# Antibody binding at an acidic face of a carrier domain

This site on the carrier domain-containing protein posed a mixed chemical problem. Acidic side chains and exposed backbone lay among leucines, valines and an isoleucine, so an antibody Fv had to cover nonpolar surface without burying polar groups that lacked partners.

Target sequence: MDIKTIETKVADMIEGIILTKVDPDTLLIDSGLVDSLAAVDLALAVEREFGCKIPPTEIDVHLESVHTLAAFIAENGRA

Starting Fv: VH: QVQLVQSGAEVKKPGASVKVSCKAFGYNFNKGTLHWVRQAPGQGLEWVGWIRPKSGDTNYAQKFQGRVTMTRDTSISTAYMELSRLRSDDTAVYYCARRLFDDRARVIWGQGTMVTVSS VL: DIQMTQSPSSVSASVGDRVTIACRASESIEILLNWYQQRPGKAPQLLIYAASNLGSGVPSRFSGSGSGTDFTLTINSLQPEDFATYYCQQINKKPYTFGGGTKLEIK

Here is the predicted structure of the unmutated complex.
Amino acid sequence: MDIKTIETKVADMIEGIILTKVDPDTLLIDSGLVDSLAAVDLALAVEREFGCKIPPTEIDVHLESVHTLAAFIAENGRA
Amino acid sequence: QVQLVQSGAEVKKPGASVKVSCKAFGYNFNKGTLHWVRQAPGQGLEWVGWIRPKSGDTNYAQKFQGRVTMTRDTSISTAYMELSRLRSDDTAVYYCARRLFDDRARVIWGQGTMVTVSS
Amino acid sequence: DIQMTQSPSSVSASVGDRVTIACRASESIEILLNWYQQRPGKAPQLLIYAASNLGSGVPSRFSGSGSGTDFTLTINSLQPEDFATYYCQQINKKPYTFGGGTKLEIK
């Protein structure tokens, strides 16, 4: 799965949680759109959709933006 | 309590460099992103860039690319911004700021550091 | 870069008045807009995030509205402590640009 397809799926997943579209480089947590509870929900959704776990101590790193999360999934997810 | 404390005012000559520090108290320095914003006297606010303290990753506004370097020392919960080849129009108050990871309604700002560039 | 146009640049009003400040983005930023208050000699403080959500400790006389390109900050029943300069900031795309500011002077 290419990075653009992953970004689209991640963007859709995030829009479903925060109810607004964001730019791929928007800082999700830093903007106030994703709080710690939404971050956990998003991490669990990533595990179910892409088969990759986000280490709990790294949630803030990988949920920085749509782009950052998509890059993590591309590197660590199942094909 | 939760606060960001910045280094003191600096007076510099054109062509010099300045390094401003921003020390965090009362929260997990390594979570989230820390921003630098400046304000020239009597002027508005201008975003300079951000640093992610955990990884050291940075992102700078294009106009500062090549002149600004943002770093941190996680062992003392301190972020730094260094601006080189100073010009008179770099005279400004430099702020560090960040949203708290566990309280999205709260953004904390340092007190500001006045940097004056004059002949 | 996304240009943020703020109007008016200054306003003079009386205690109890309703004041409206506008901010327009050069392209859609959805709801990714913050409002800040800056009192003379102080650092800015968050008033509104995500276009309409109050920052911590912000009085309910402040409200924000808008999405896309057109945004409004409203102060209902202006108080003497509201003398300050107000800035909008888009946080959708780098660089995270600010509006030019609106200076509010109390008559």

All structures were modelled, and the effects on binding are computed estimates that no experiment has tested. Numbering runs sequentially along each chain. Each step was built on and compared with the template, meaning the best design up to that point.

## The light chain around target Leu27

Step 1 put leucine in place of light-chain Ile91 and proline in place of light-chain Tyr96. Predicted binding was greatly reduced, and the starting design remained the template. Ile91 had rested against target Ser31 and Tyr96 against target Leu27. Proline may have distorted the loop, but the variant could not be placed reliably enough to show new contacts.

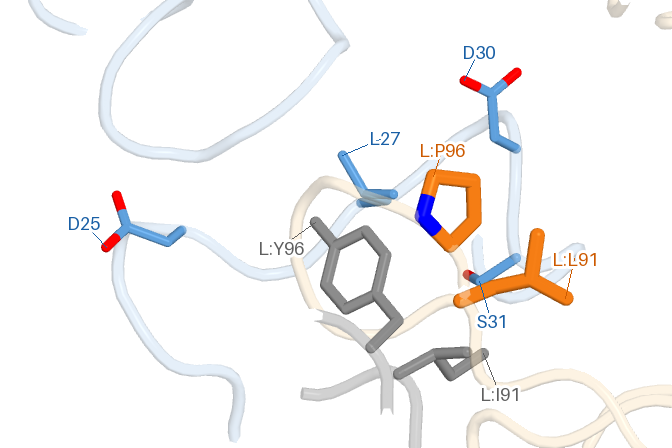
Leucine in place of light-chain Ile91 and proline in place of Tyr96 near target Leu27 and Ser31, with old side chains gray, new ones orange and target residues blue. In every panel, a dashed line is a polar contact in that particular model; a bond that most other predictions lack is treated as absent in the text.

Step 2 combined valine in place of light-chain Leu32 with leucine in place of light-chain Ile91. Predicted binding improved, and this became the template. Val32 stayed against target Thr26 and Leu33 but lost Val22. Leu91 kept target Ser31 and added both packing and a backbone hydrogen bond with Leu27, while light-chain Tyr96 gained a bond to the target Asp25 backbone. The reshaped pair may have seated the light chain better, although heavy-chain Lys54 lost its salt bridge to target Asp60.

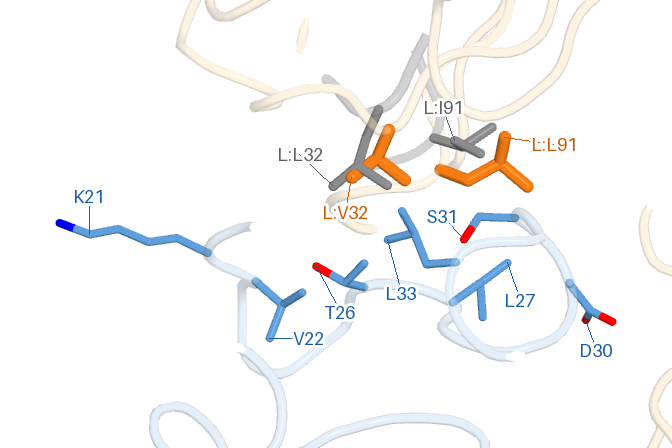
Valine in place of light-chain Leu32 and leucine in place of Ile91, near target Thr26, Leu27, Ser31 and Leu33.

## The acidic side chains and the turn at target Gly32

Step 3 introduced threonine in place of heavy-chain Asn30, serine in place of heavy-chain Lys54 and arginine in place of light-chain Lys93. The result was a predicted gain, and all three edits were carried forward. Arg93 formed a salt bridge with target Asp23, which the lysine had only grazed. Position 30 stayed peripheral and Ser54 gave up a bond to the target Thr57 backbone, but heavy-chain Lys31 now paired with target Asp60. Better charge pairing is a plausible cause.

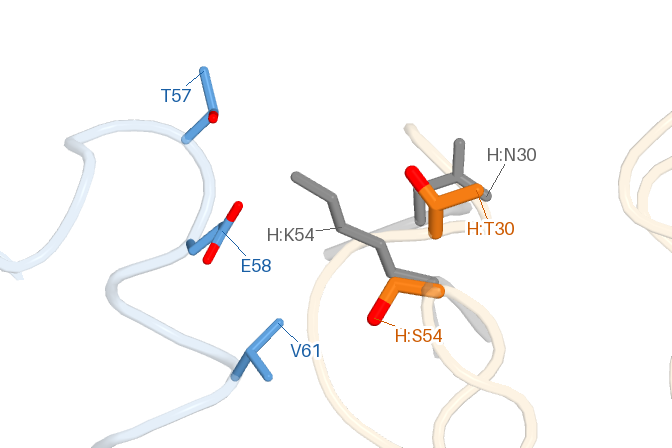
Serine in place of heavy-chain Lys54 and threonine in place of Asn30, with target Thr57, Glu58 and Val61.

With tyrosine in place of heavy-chain His35 and isoleucine in place of light-chain Tyr49, step 4 was predicted to bind far more weakly and was set aside. The hydrogen bond from His35 to target Asp30 disappeared, and Ile49 only skimmed target Gly32, where the framework tyrosine had lain. Heavy-chain Arg99 also withdrew from target Ser31 and Gly32. A carboxylate deprived of a partner and a poorly covered turn could both have contributed.

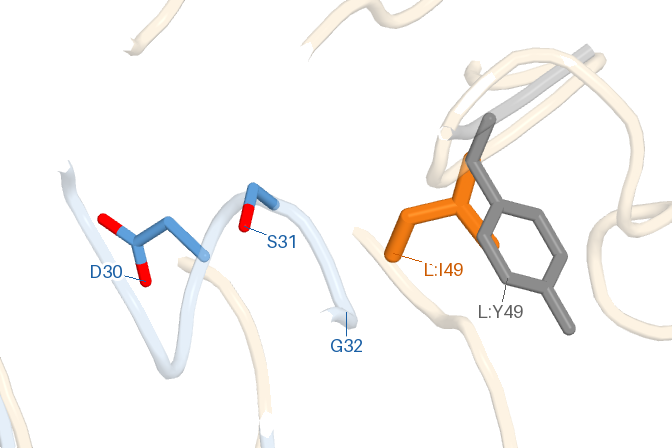
Isoleucine in place of light-chain Tyr49, beside target Asp30, Ser31 and Gly32.

Step 5 tried tyrosine in place of heavy-chain Arg52 and glycine in place of heavy-chain Arg104. The modelled interaction got weaker, so the template stood. Tyr52 still met target Val61, its hydrogen bond moving from the Asp60 backbone to that of Val61. Gly104 lost the arginine's bond to target Gly32 and salt bridge to Asp35. Those losses need not be the cause, since the new ring or a more flexible loop could also have been costly.

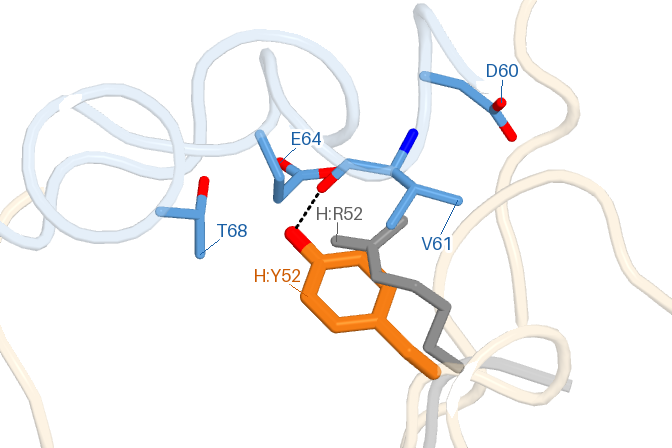
Tyrosine in place of heavy-chain Arg52, near target Asp60, Val61 and Glu64.

## The light chain along target Val22 to Leu33

Step 6 made a single edit, tyrosine in place of light-chain Asn92. It was predicted to bind more tightly and became the template. The asparagine's side-chain hydrogen bonds to target Asp23 and Thr26 gave way to a ring lying against Val22 and Asp23, while the backbone bonds to Thr26 persisted. Covering nonpolar surface was probably worth more here than polar bonds that water could also supply.

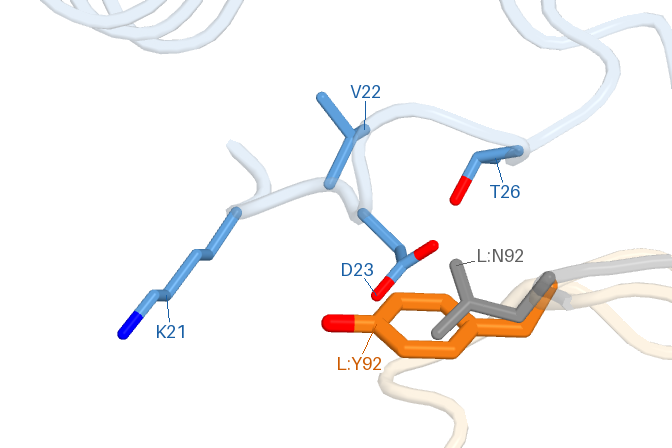
Tyrosine in place of light-chain Asn92, beside target Val22, Asp23 and Thr26.

Asparagine in place of light-chain Ala50 and leucine in place of light-chain Tyr96 gave a predicted loss in step 7, and neither was kept. Asn50 engaged target Gly32 and Leu33 more than alanine had. Leu96 still touched target Leu27 but had no hydroxyl for the Asp25 backbone, and light-chain Leu91 lost its hold on target Leu27. Loosening there may have outweighed the additions.

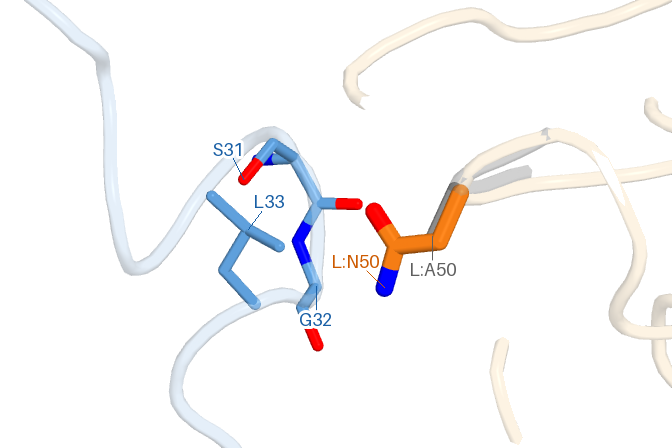
Asparagine in place of light-chain Ala50, near target Ser31, Gly32 and Leu33.

Step 8 made three light-chain edits: lysine in place of Tyr49, serine in place of Ala50 and lysine in place of Tyr92. Predicted binding was essentially unchanged, and the template was retained. Lys49 still covered target Gly32, and Ser50 bonded to the target backbone at Ser31 and Leu33. Lys92 preserved the tyrosine's contacts and added a salt bridge to target Asp23. Its long aliphatic stem may have stood in for the ring, but the extra polar contacts brought no net benefit.

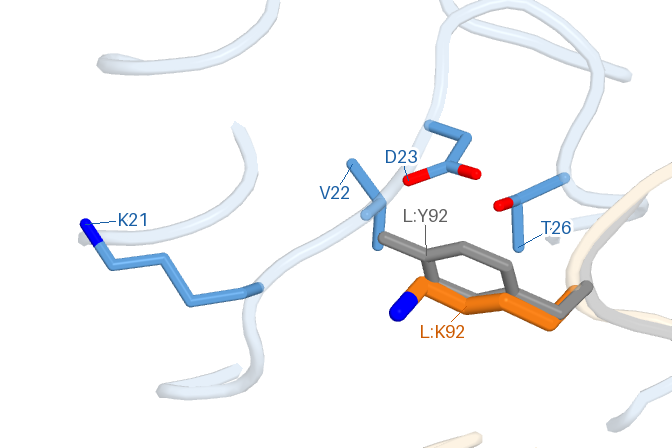
Lysine in place of light-chain Tyr92, beside target Val22, Asp23 and Thr26.

## The heavy-chain loops and their light-chain neighbours

In step 9, isoleucine in place of heavy-chain Arg52 and threonine in place of heavy-chain Arg104 left predicted binding about level, and the template stayed. Ile52 took over the contact with target Val61, while Thr104 lost the salt bridge to target Asp35. That bridge therefore looked dispensable, perhaps because water compensated for it.

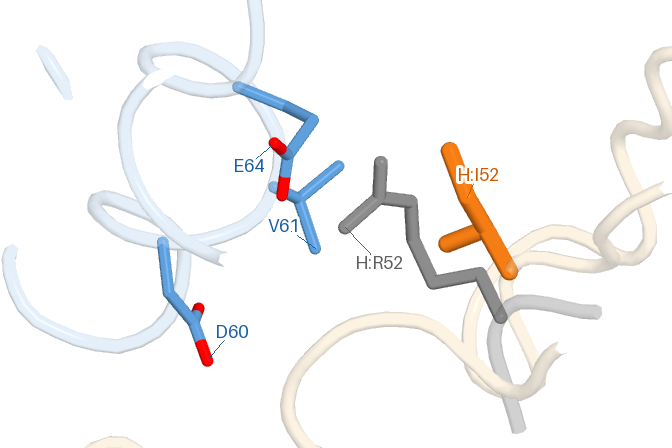
Isoleucine in place of heavy-chain Arg52, near target Asp60, Val61 and Glu64.

Step 10 put lysine in place of heavy-chain Gly32, isoleucine in place of heavy-chain Arg52 and leucine in place of light-chain Tyr96. A large predicted loss followed, and the edits were dropped. Lys32 touched target Asp60 but lacked the glycine's backbone bond to it, and heavy-chain Lys31 lost its salt bridge there. Ile52 left target Val61, and Leu96 again lacked the bond to target Asp25. Both chains appeared to have lost anchoring.

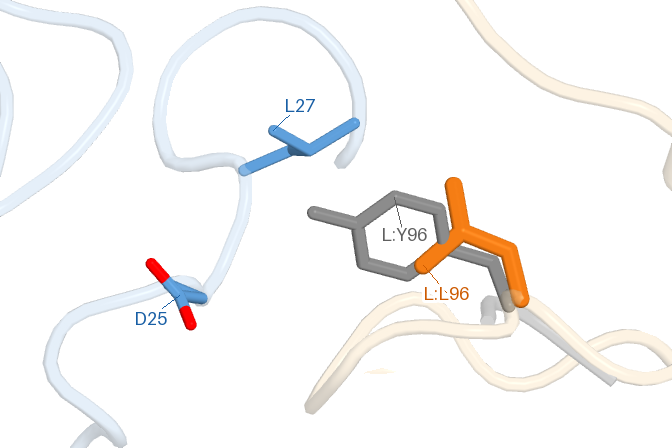
Leucine in place of light-chain Tyr96, with target Asp25 and Leu27.

Step 11 used leucine in place of heavy-chain Lys31, lysine in place of heavy-chain Arg99 and asparagine in place of light-chain Glu30. Predicted binding was reduced, leaving the template as it was. Leu31 stayed beside target Asp60 but could neither pair with its charge nor bond to the Thr57 backbone. Lys99 lost the arginine's bond to the target Asp30 backbone. A new bond from Asn30 to the target Lys21 backbone apparently did not compensate.

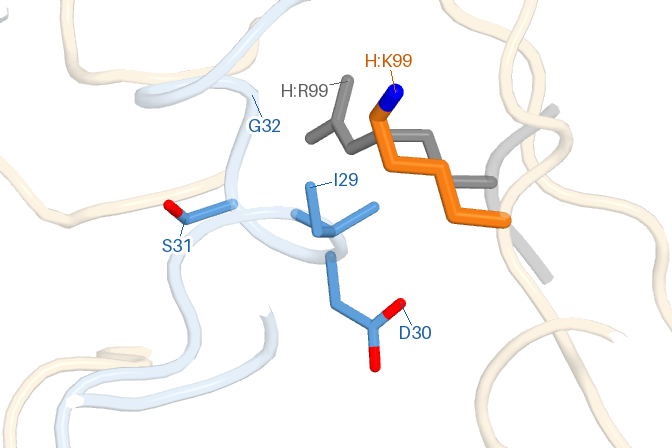
Lysine in place of heavy-chain Arg99, near target Ile29, Asp30 and Gly32.

## The third light-chain loop and the target Asp60 patch

Step 12 changed the light chain, with isoleucine in place of Glu30, isoleucine in place of Leu91 and serine in place of Tyr92. The modelled interaction became much weaker, and the variant was discarded. Backbone bonds to target Thr26 and Leu27 survived, but Ile91 lost target Ser31, and Ser92 traded packing against target Val22 and Asp23 for a hydrogen bond to Asp23. Although Ile30 reached target Val22, the thinner side-chain coverage from positions 91 and 92 probably mattered.

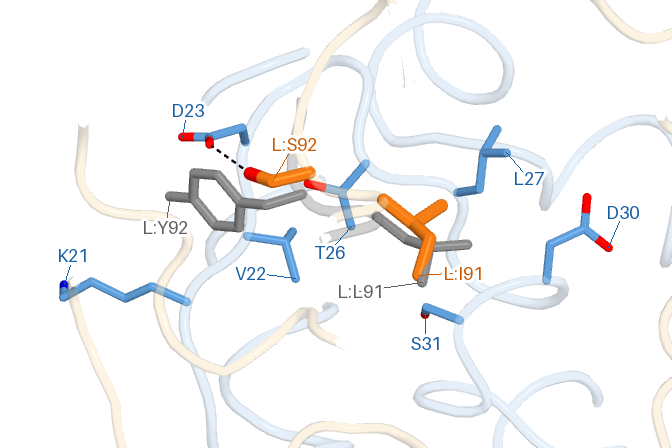
Serine in place of light-chain Tyr92 and isoleucine in place of Leu91, near target Val22, Asp23, Leu27 and Ser31.

Step 13 paired lysine in place of heavy-chain Gly32 with leucine in place of light-chain Tyr96. Predicted binding fell sharply, and the template held. Lys32 formed a salt bridge with target Asp60, but the glycine's backbone bond and the bridge from heavy-chain Lys31 both vanished. Leu96 lost the bond to target Asp25 and scarcely reached Leu27, from which light-chain Leu91 also detached. The loss exceeded that of step 7, which also carried Leu96, suggesting a cost at position 32 without isolating it.

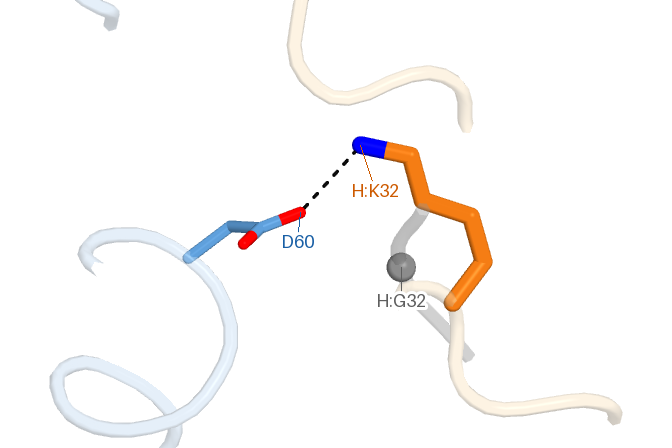
Lysine in place of heavy-chain Gly32, beside target Asp60.

Step 14 brought glycine in place of heavy-chain Arg104, serine in place of light-chain Arg93 and lysine in place of light-chain Tyr96. It was predicted to bind much more weakly and was not kept. The arginines' salt bridges to target Asp35 and Asp23 were gone. Lys96 reproduced the tyrosine's contacts, yet light-chain Leu91 no longer lay against target Leu27. Given step 9, the light-chain changes seemed likelier causes than the missing bridge to target Asp35.

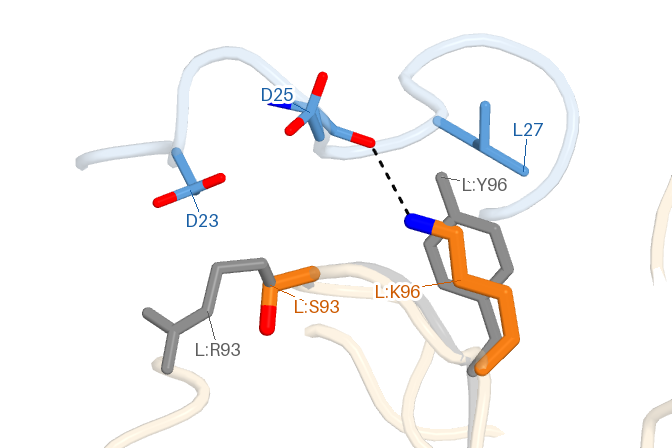
Lysine in place of light-chain Tyr96 and serine in place of Arg93, with target Asp23, Asp25 and Leu27.

Step 15 put leucine in place of heavy-chain Thr30, valine in place of heavy-chain Phe101 and isoleucine in place of light-chain Leu91. This was a predicted loss, and the template remained. Position 30 was still marginal, and Ile91 matched the leucine's contacts. Val101 touched target Asp60 instead of Ile29 and Ser36, while heavy-chain Lys31 lost its polar links to target Thr57 and Asp60. The smaller side chain may have let the heavy chain shift.

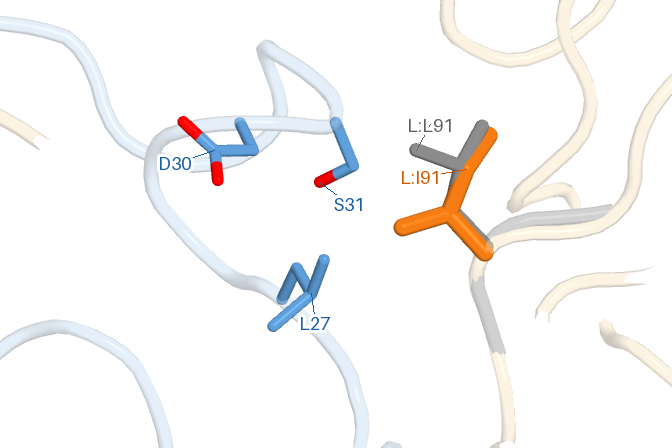
Isoleucine in place of light-chain Leu91, near target Leu27, Asp30 and Ser31.

## The whole interface

The best design was the template from step 6, which had a confidently modelled interface and was predicted to bind far more tightly than the start. It carried heavy-chain Thr30 and Ser54 with light-chain Val32, Leu91, Tyr92 and Arg93.

Final Fv: VH: QVQLVQSGAEVKKPGASVKVSCKAFGYNFTKGTLHWVRQAPGQGLEWVGWIRPSSGDTNYAQKFQGRVTMTRDTSISTAYMELSRLRSDDTAVYYCARRLFDDRARVIWGQGTMVTVSS VL: DIQMTQSPSSVSASVGDRVTIACRASESIEIVLNWYQQRPGKAPQLLIYAASNLGSGVPSRFSGSGSGTDFTLTINSLQPEDFATYYCQQLYRKPYTFGGGTKLEIK

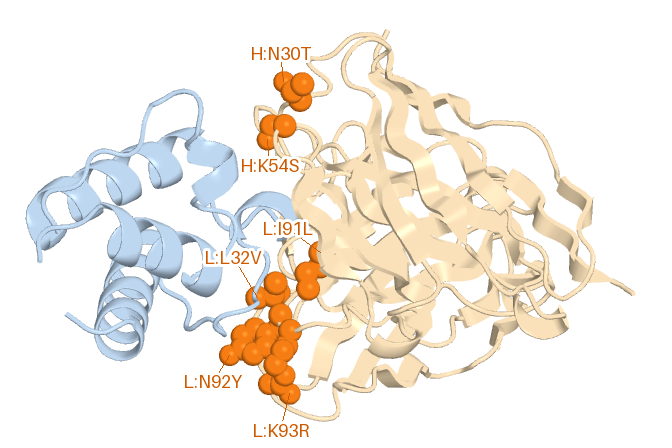
The final complex, with the target pale blue, the binder pale orange and side chains that differ from the start as orange spheres.

On the light chain, the predictions favor a loop hydrogen-bonded to the target backbone from Asp25 to Leu27. It was best served by leucine at 91, a side chain at 92 long enough to cover target Val22, arginine at 93 facing target Asp23, and tyrosine at 96. Only the edit at 92 was tested alone, so the other preferences are inferred from combinations.

On the heavy chain, they favor Lys31 and Gly32 at target Asp60, the hydrogen-bonding His35 and Arg99 at target Asp30, and the aromatic Phe101 against target Ile29. Positions 52 and 104 tolerated isoleucine and threonine together.

The predictions argue against replacing light-chain Tyr96, shortening light-chain residue 92, or enlarging heavy-chain Gly32 or His35. Even on this acidic surface, a new salt bridge did not reliably improve predicted binding, and preserving backbone hydrogen bonds and close packing appeared the safer course.